# Fitting a nanobody to a DUF6455 protein

The surface in question takes in the target's N-terminal tail, the helix that follows it, and helical stretches further along the chain. It offers a mixture of hydrophobic, polar and charged side chains. The target is a DUF6455 domain-containing protein from Rhodobacterales, and the binder is a nanobody (VHH) of 119 residues.

Target sequence: MFKKTELHADLVNAMADKAGVDIGQEILSGHLGASALRGAVMLCTHCSHVGECQGHLRDGPQGVVPDYCLNKQMFETLKG

Starting nanobody: QVQLVESGGGLVQAGGSLRLSCAASGSTDNVYEVGWYRQAPGKQRELVATILVFNIIEYADSVKGRFTISRDNAKNTVYLQMNSLKPEDTAVYYCRHVLFEGSDEVDYWGQGTQVTVSS

Predicted complex (target, then binder):
Amino acid sequence: MFKKTELHADLVNAMADKAGVDIGQEILSGHLGASALRGAVMLCTHCSHVGECQGHLRDGPQGVVPDYCLNKQMFETLKG
Amino acid sequence: QVQLVESGGGLVQAGGSLRLSCAASGSTDNVYEVGWYRQAPGKQRELVATILVFNIIEYADSVKGRFTISRDNAKNTVYLQMNSLKPEDTAVYYCRHVLFEGSDEVDYWGQGTQVTVSS
Repeated sequence: MFKKTELHADLVNAMADKAGVDIGQEILSGHLGASALRGAVMLCTHCSHVGECQGHLRDGPQGVVPDYCLNKQMFETLKG
Repeated sequence: QVQLVESGGGLVQAGGSLRLSCAASGSTDNVYEVGWYRQAPGKQRELVATILVFNIIEYADSVKGRFTISRDNAKNTVYLQMNSLKPEDTAVYYCRHVLFEGSDEVDYWGQGTQVTVSS
């Protein structure tokens, strides 16, 4: 149960960290709600670039969200 | 396709405890929310507790501190530990799973299990 959605939730959280976004703090401050998180995970489960994503999280430049990331606009909005 | 079976309901005296179980079968990898709802006679179905991805857990105010939702992913089972039960907790308790099918959200419900709390 949750196996695929937990993987993609972890990827969303890790990409947020890579982009300089603290999802936990955004939730606590009210900037990010449950509906937006659900949408972010749903989009991420449709991503065909999981391997590239994991490589970017490991070795990619800090503060950069790849163009293929379906959640790029969300991360850019949260950065301000 | 998901099928949900609740168990663990019954008759219990006020102050007692019950543990509800919701066993899921089928394709559960895309589940992103699980929860318990309840419906008392003549009332609308209400949220009791949910677990969302990112380990976000929410409880109805009326059960905070008394009920605990948990899950066992290996067994595809969601639990509701109900302590310090009150007659007002009497209801049919329903398990709900929400998952993605393509770009759609789809929910599944169990058939419910009766909990009756006597004074």

Residues are numbered sequentially along each chain, without an antibody numbering scheme. All structures and binding effects here are computed by a model, and none is measured.

Each mutant carries one replacement in the binder and is compared with the template, meaning the best design so far. The first template is the starting nanobody, which the model cannot place on the target with confidence. Without a dependable pose, we can compare predictions but cannot read contacts from them.

## 1. Tyr32→Arg

Binder Tyr32 lies in CDR1, the first of the three antigen-binding loops, and its contacts are unknown. Arginine exchanges its aromatic ring for a long, positively charged side chain.

The predicted effect on the binder's hold on the target is a loosening. The mutant has no dependable pose either, so no contact explains the loss. The template stays as it is.

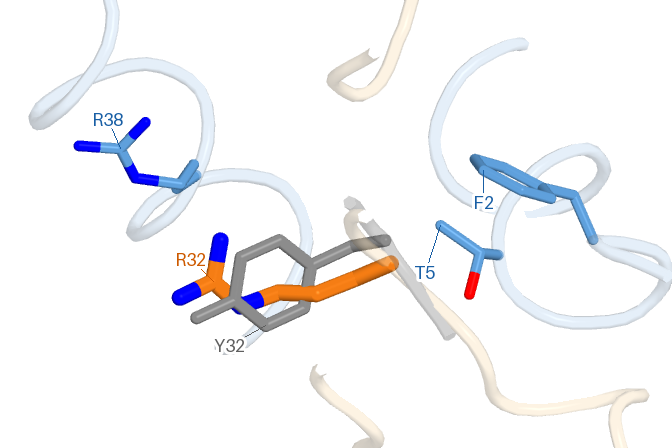
Tyr32→Arg near target Phe2, Thr5 and Arg38, with the old side chain in gray, the new one in orange and the target's residues in blue. Throughout, dashed lines are the polar contacts of just the one model drawn; the text goes by what most predictions agree on, which may be fewer bonds.

## 2. Tyr32→Trp

The same tyrosine, with no known partners, now becomes a larger aromatic residue.

Per the model, binding after Tyr32→Trp moves downward relative to the template. Placement remains uncertain. Since tryptophan preserves aromatic character, we can infer that a ring alone is not enough at this position, and extra bulk may be a burden.

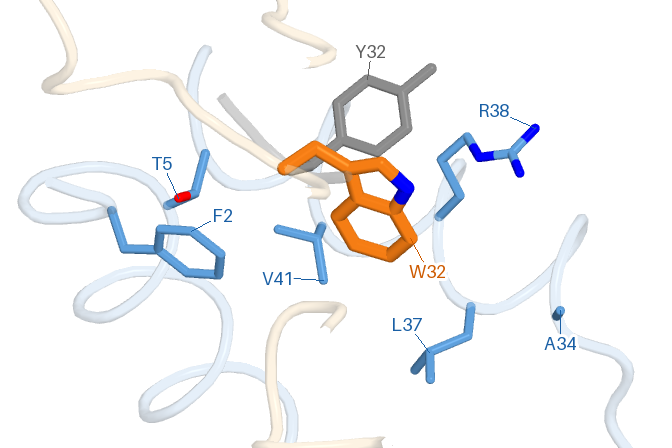
Tyr32→Trp with target Phe2, Thr5, Ala34, Leu37, Arg38 and Val41.

## 3. Ser103→Ile

Binder Ser103 is a small polar residue in CDR3 whose neighbors on the target are undetermined. Isoleucine is larger, branched and hydrophobic.

For Ser103→Ile, the predicted verdict on binding is about neutral. The complex is still ill defined, and nothing suggests that the added hydrocarbon finds a useful partner. Serine is retained.

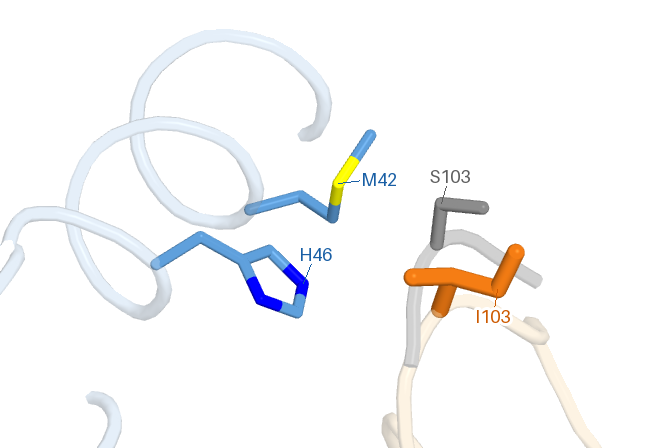
Ser103→Ile with target Met42 and His46.

## 4. Val34→Tyr

Binder Val34 sits at the end of CDR1, with no assignable target contacts. Tyrosine puts a large ring in place of a compact side chain.

The computation gives weaker binding for Val34→Tyr, and no reliable pose emerges. In nanobodies this position often faces the domain's core, so crowding beneath the loop is one possible cause.

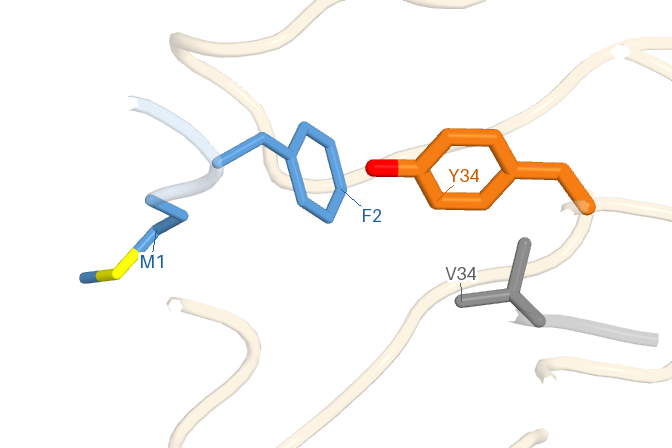
Val34→Tyr with target Met1 and Phe2.

## 5. Asp29→Phe

What binder Asp29 touches from its place in CDR1 is not established. Phenylalanine removes its negative charge and adds a hydrophobic ring.

Given Asp29→Phe, the mutant is expected to fall short of the template in binding the target. Its position on the target is unresolved, so we cannot separate the cost of losing the carboxylate from that of adding bulk.

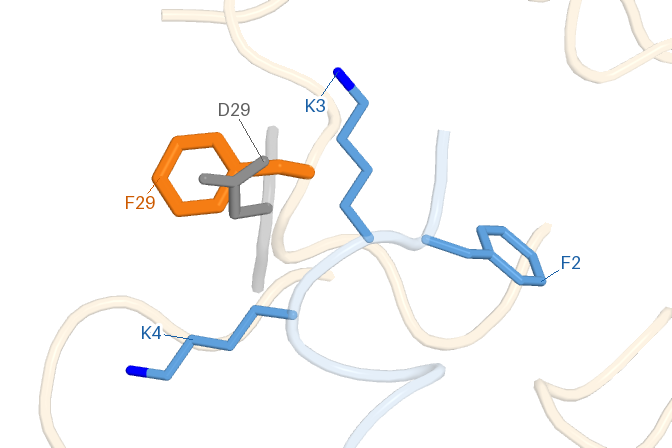
Asp29→Phe with target Phe2, Lys3 and Lys4.

## 6. Asn30→Ser

The next CDR1 residue, Asn30, also lacks known contacts. Serine keeps the position polar while shortening the side chain.

Against the template, Asn30→Ser is predicted to make a poorer binder, again without a trustworthy pose. Asparagine often stabilizes turns, so even this mild replacement may disturb the shape of the loop.

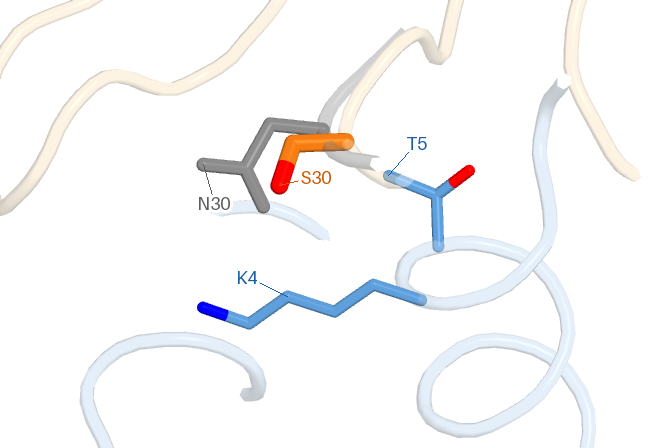
Asn30→Ser with target Lys4 and Thr5.

## 7. Tyr32→Glu

We return to binder Tyr32, whose surroundings remain undefined, and introduce a negative charge.

The modelled hold on the target becomes looser, and the docking stays uncertain. Arginine and glutamate both do worse than tyrosine, which suggests that charge of either sign is a poor fit here.

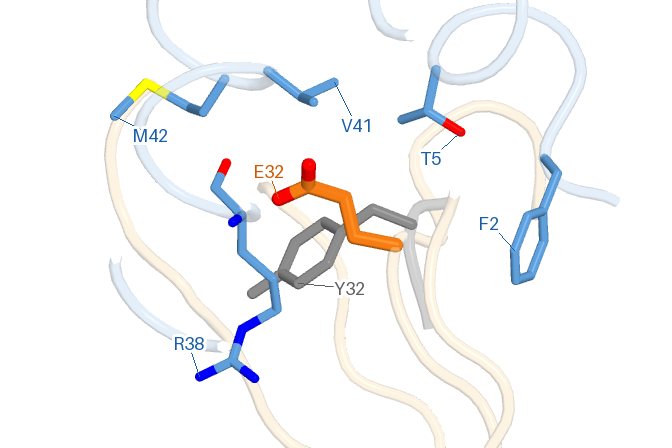
Tyr32→Glu with target Phe2, Thr5, Arg38, Val41 and Met42.

## 8. Phe100→Arg

Binder Phe100 gives CDR3 an aromatic side chain, though we cannot say what it meets. Arginine is also large, but charged and flexible.

After Phe100→Arg, predicted binding moves down. There is no settled interface to inspect. A plausible inference is that the ring supplies hydrophobic surface that arginine cannot match.

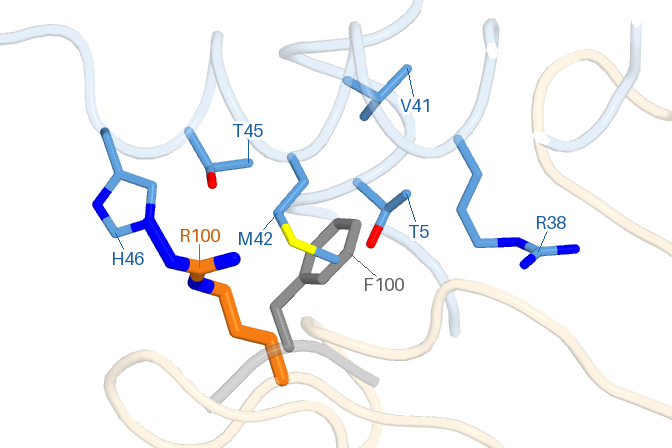
Phe100→Arg with target Thr5, Arg38, Val41, Met42, Thr45 and His46.

## 9. Thr28→Ile

Binder Thr28, early in CDR1, has no identified partner. Isoleucine keeps the branch at the beta carbon, drops the hydroxyl and adds hydrocarbon.

The model's verdict on binding with Thr28→Ile is unfavorable. The pose is still doubtful, leaving it open whether polarity or size is responsible.

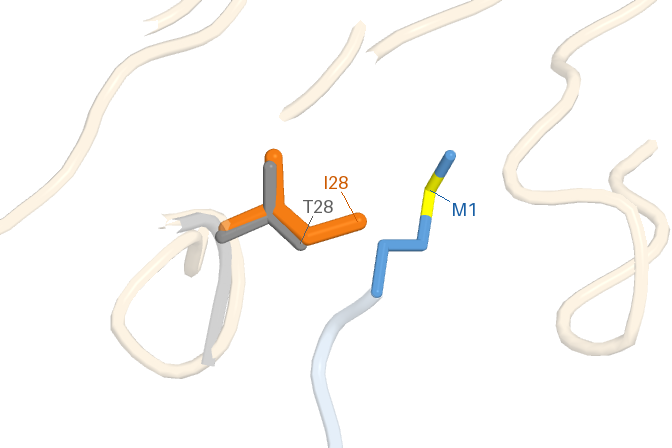
Thr28→Ile with target Met1.

## 10. Ser103→Ala

Binder Ser103, still without defined contacts, now loses only its hydroxyl group.

Computed binding for Ser103→Ala is essentially unaltered, and the binder remains unplaced. The hydroxyl appears to contribute little in this template, so there is no reason to adopt the replacement.

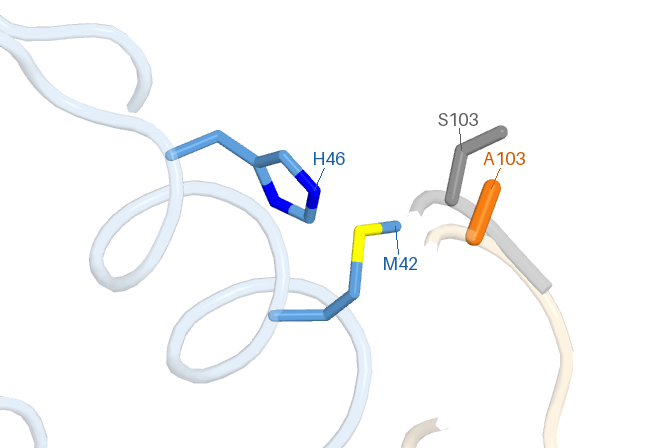
Ser103→Ala with target Met42 and His46.

## 11. Asp29→His

Histidine offers a polar, mostly uncharged ring in place of binder Asp29, whose partners are unknown.

With Asp29→His, the mutant is expected to bind less well than the template. No firm contacts can be assigned. Both a polar and a nonpolar ring lose ground, so aspartate's small size or its charge may be what matters.

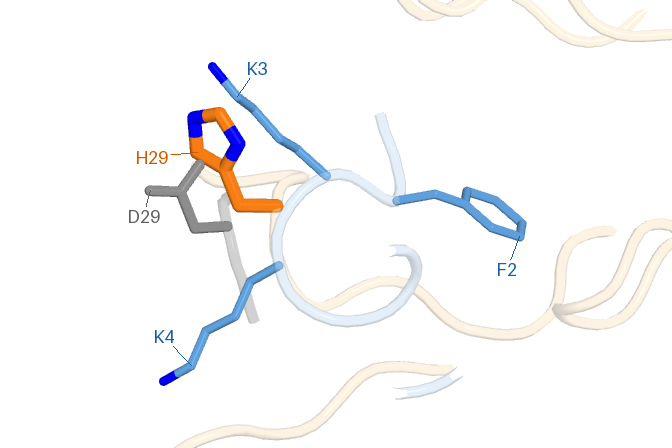
Asp29→His with target Phe2, Lys3 and Lys4.

## 12. Phe54→His

Binder Phe54 belongs to a hydrophobic run in CDR2, and its target contacts are undetermined. Histidine keeps a flat ring but makes it smaller and more polar.

Phe54→His is predicted to leave the nanobody a poorer binder. The model again settles on no convincing arrangement. Hydrophobic character may count for more here than ring shape.

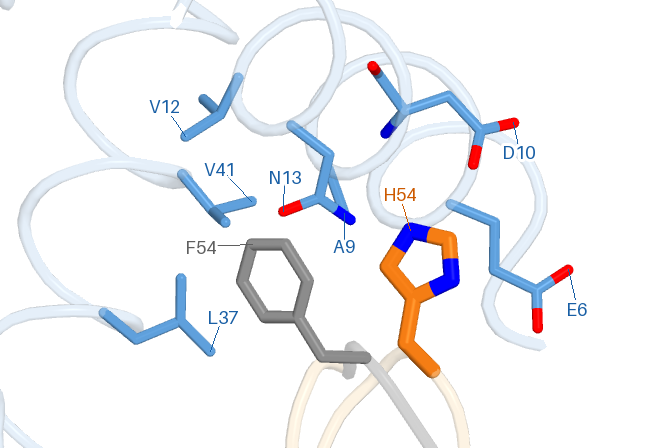
Phe54→His with target residues including Ala9, Val12, Asn13, Leu37 and Val41.

## 13. Val53→His

Neighboring binder Val53 likewise has no known contacts. Histidine makes this CDR2 position both larger and more polar.

The computed effect is a looser hold on the target. With the pose unresolved, crowding and the cost of burying polar atoms are both possible explanations.

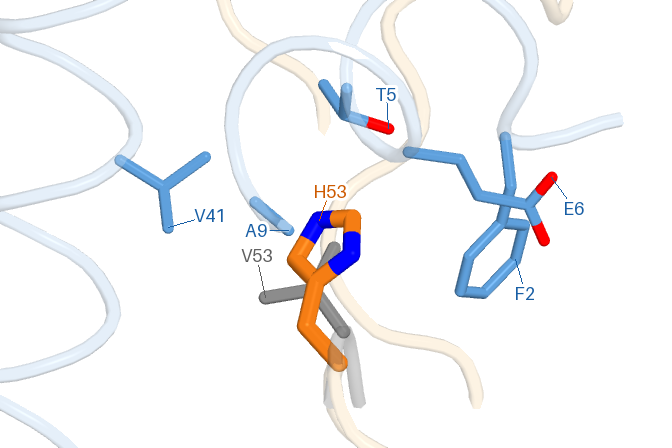
Val53→His with target Phe2, Thr5, Glu6, Ala9 and Val41.

## 14. Ser103→Thr

Threonine keeps the hydroxyl of binder Ser103 and adds a methyl group. The serine's environment is still unknown.

Per the model, binding after Ser103→Thr moves neither up nor down to any real extent, and placement is no clearer. Isoleucine, alanine and threonine all behave like serine, which suggests that this side chain has little part in recognition.

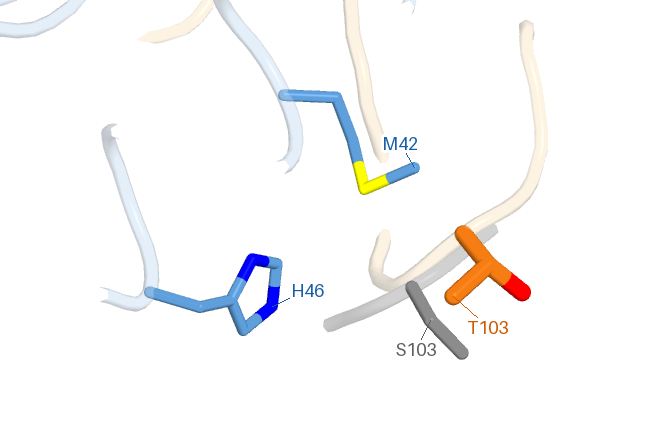
Ser103→Thr with target Met42 and His46.

## 15. Phe54→Lys

Binder Phe54, with its contacts still unassigned, becomes a flexible chain ending in a positive charge.

For Phe54→Lys, the predicted verdict is unfavorable, and the pose cannot be trusted. Together with the histidine mutant, this points to a preference for a nonpolar residue at position 54.

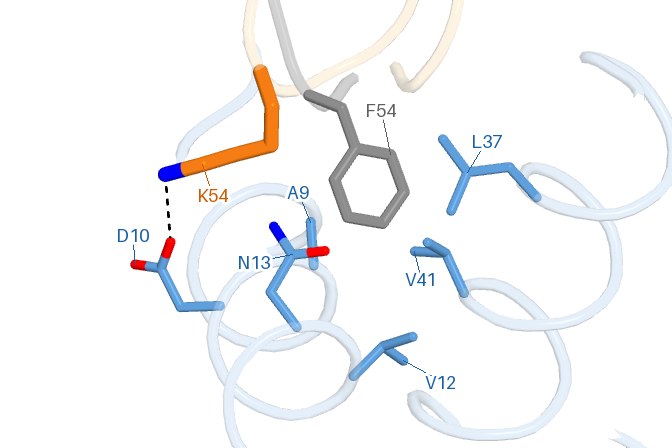
Phe54→Lys with target residues including Ala9, Asp10, Val12, Asn13 and Leu37.

## 16. Glu33→Phe

Binder Glu33 is an acidic CDR1 residue with no established partner. Phenylalanine trades its charge for an aromatic surface.

The calculation gives weaker binding for Glu33→Phe. The complex remains poorly defined, so a useful role for the charge is only a possibility. The starting nanobody is still the template.

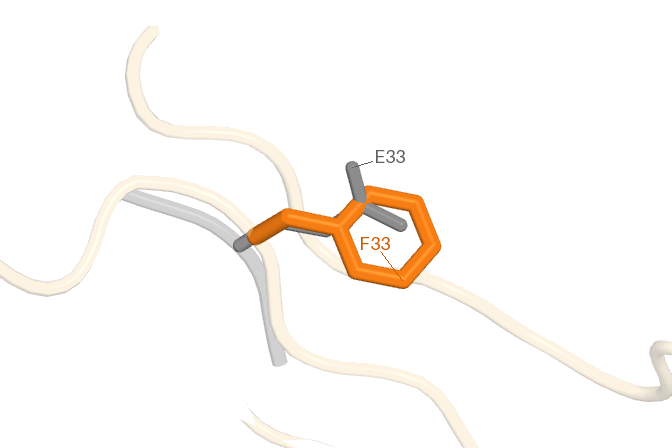
Glu33→Phe, with the old binder laid onto the new pose and no target residue close enough to be drawn.

## 17. Val31→Thr

Binder Val31 lies in the middle of CDR1, and its contacts are unknown. Threonine has nearly the same shape, with a hydroxyl in place of one methyl group.

Given Val31→Thr, the mutant is expected to surpass the template in binding the target, and the model now gives a credible pose. Thr31 rests against target Met1 and Phe2, while its backbone forms a hydrogen bond to target Thr5.

Threonine may preserve valine's fit while better suiting a partly polar setting beside the target's tail. The contacts show no specific partner for the new hydroxyl, so this explanation is tentative. The mutant becomes the template.

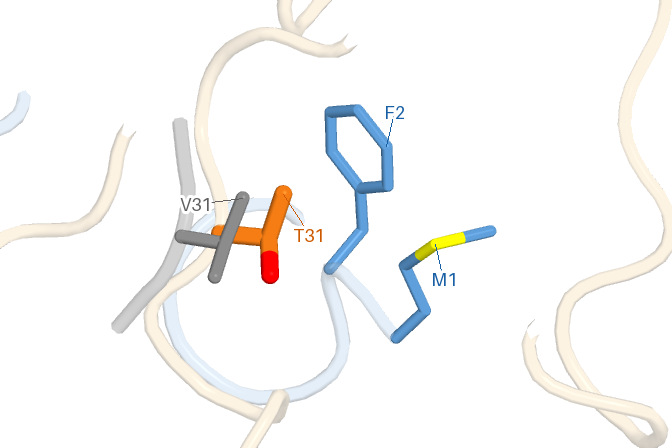
Val31→Thr with target Met1 and Phe2.

## 18. Tyr32→Leu

In the Thr31 template, binder Tyr32 lies against target Thr5 and Arg38. Leucine replaces its ring with a smaller aliphatic side chain.

Against the template, Tyr32→Leu is predicted to make a far better binder. Leu32 keeps the contact with Arg38 and meets target Val41 instead of Thr5. Nearby, binder Glu33 gains a salt bridge with Arg38, and binder Leu52 settles against target Ala34 and Leu37. Binder Phe100 gives up its contacts with Arg38 and Val41.

Leucine seems to suit the nonpolar surface formed by Val41 and the hydrocarbon stem of Arg38, and its smaller size may let neighboring residues approach the helix. This fits the losses with bulky tryptophan and with charged arginine and glutamate, although those mutants still had Val31. Leu32 joins Thr31 in the template.

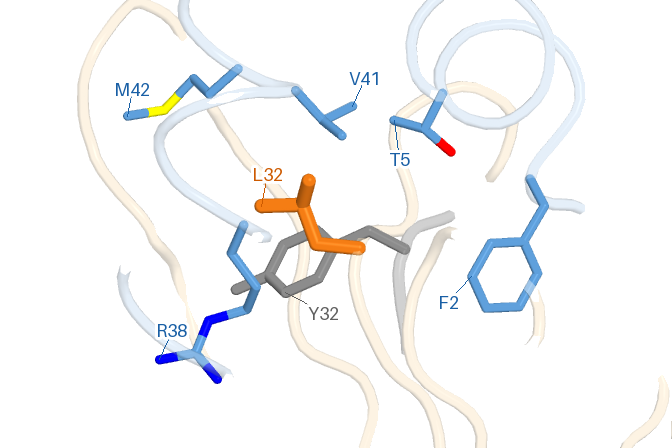
Tyr32→Leu with target Phe2, Thr5, Arg38, Val41 and Met42.

## 19. Phe54→Leu

Binder Phe54 now contacts target Ala9, Val12, Asn13, Leu37 and Val41, a largely hydrophobic patch between helices. Leucine is also nonpolar, but smaller and branched.

The predicted hold on the target becomes tighter. Leu54 retains Ala9, Asn13 and Leu37, leaves Val12 and Val41, and reaches target Ile23. Binder Val53 gains contacts with Ala9 and Leu37, and binder Ile56 with target Ile27, while Phe100 loses touch with target His46.

The likely reason is that a slimmer side chain lets CDR2 as a whole sit more snugly. Unlike histidine and lysine, leucine keeps the site hydrophobic. The replacement is carried forward.

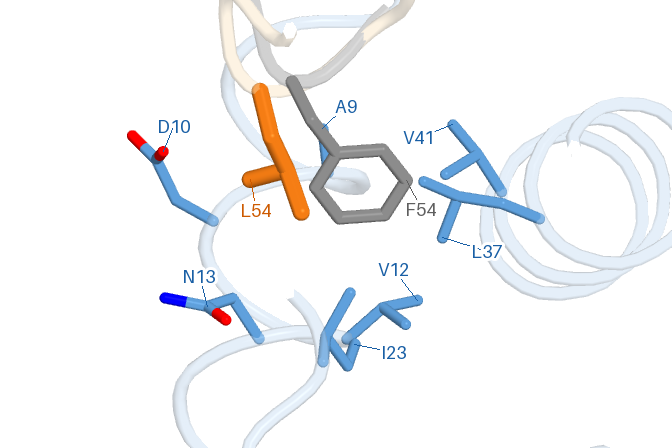
Phe54→Leu with target residues including Ala9, Val12, Asn13, Ile23, Leu37 and Val41.

## What this target wants from a binder

The best design overall is Val31→Thr/Tyr32→Leu/Phe54→Leu. It is predicted to bind far better than the starting nanobody, and its interface is modelled with confidence.

Final nanobody: QVQLVESGGGLVQAGGSLRLSCAASGSTDNTLEVGWYRQAPGKQRELVATILVLNIIEYADSVKGRFTISRDNAKNTVYLQMNSLKPEDTAVYYCRHVLFEGSDEVDYWGQGTQVTVSS

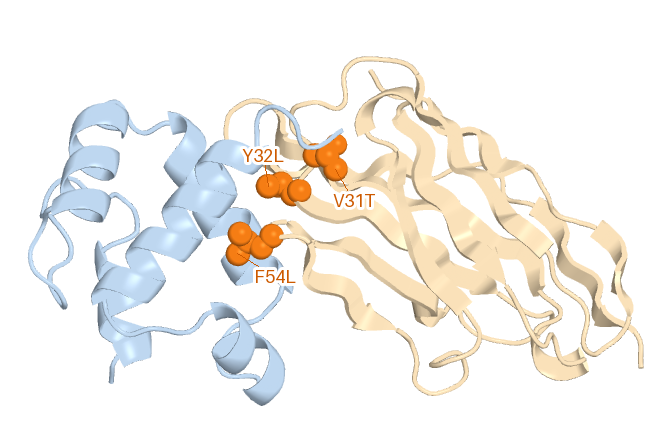
The whole final complex, with the target in pale blue, the binder in pale orange and the side chains that differ from the start as orange spheres.

At the target's tail, the predictions favor a CDR1 that pairs with the backbone. Binder Thr28 and Asp29 make main-chain hydrogen bonds along target Phe2 to Thr5, while binder Thr31 and Val34 touch the Phe2 ring. The framework helps too: Asn73, Asn76 and Val78 surround target Met1, and Arg71 forms a salt bridge with target Glu6.

On the helices, the predictions favor medium-sized aliphatic side chains. Binder Leu32, Leu52, Val53, Leu54 and Ile56 cover a surface that includes target Ala9, Ile23, Ile27, Ala34, Leu37 and Val41. An aromatic residue suits binder position 100, against target Thr5, Met42 and Thr45.

Target Arg38 takes hydrophobic contacts from binder Leu32, Leu52 and Val98, and salt bridges from binder Glu33 and Glu105. Binder Arg96 puts a like charge nearby, a possible liability that is untested.

The predictions argue against charge or large rings at binder position 32, polar residues at 53 and 54, rings at 29, 33 and 34, and arginine at 100. They also favor keeping Thr28 and Asn30, while position 103 appears tolerant. Most of these warnings come from mutants without a dependable pose, so they are less secure than the clearest preference: threonine at 31, with leucine at 32 and 54.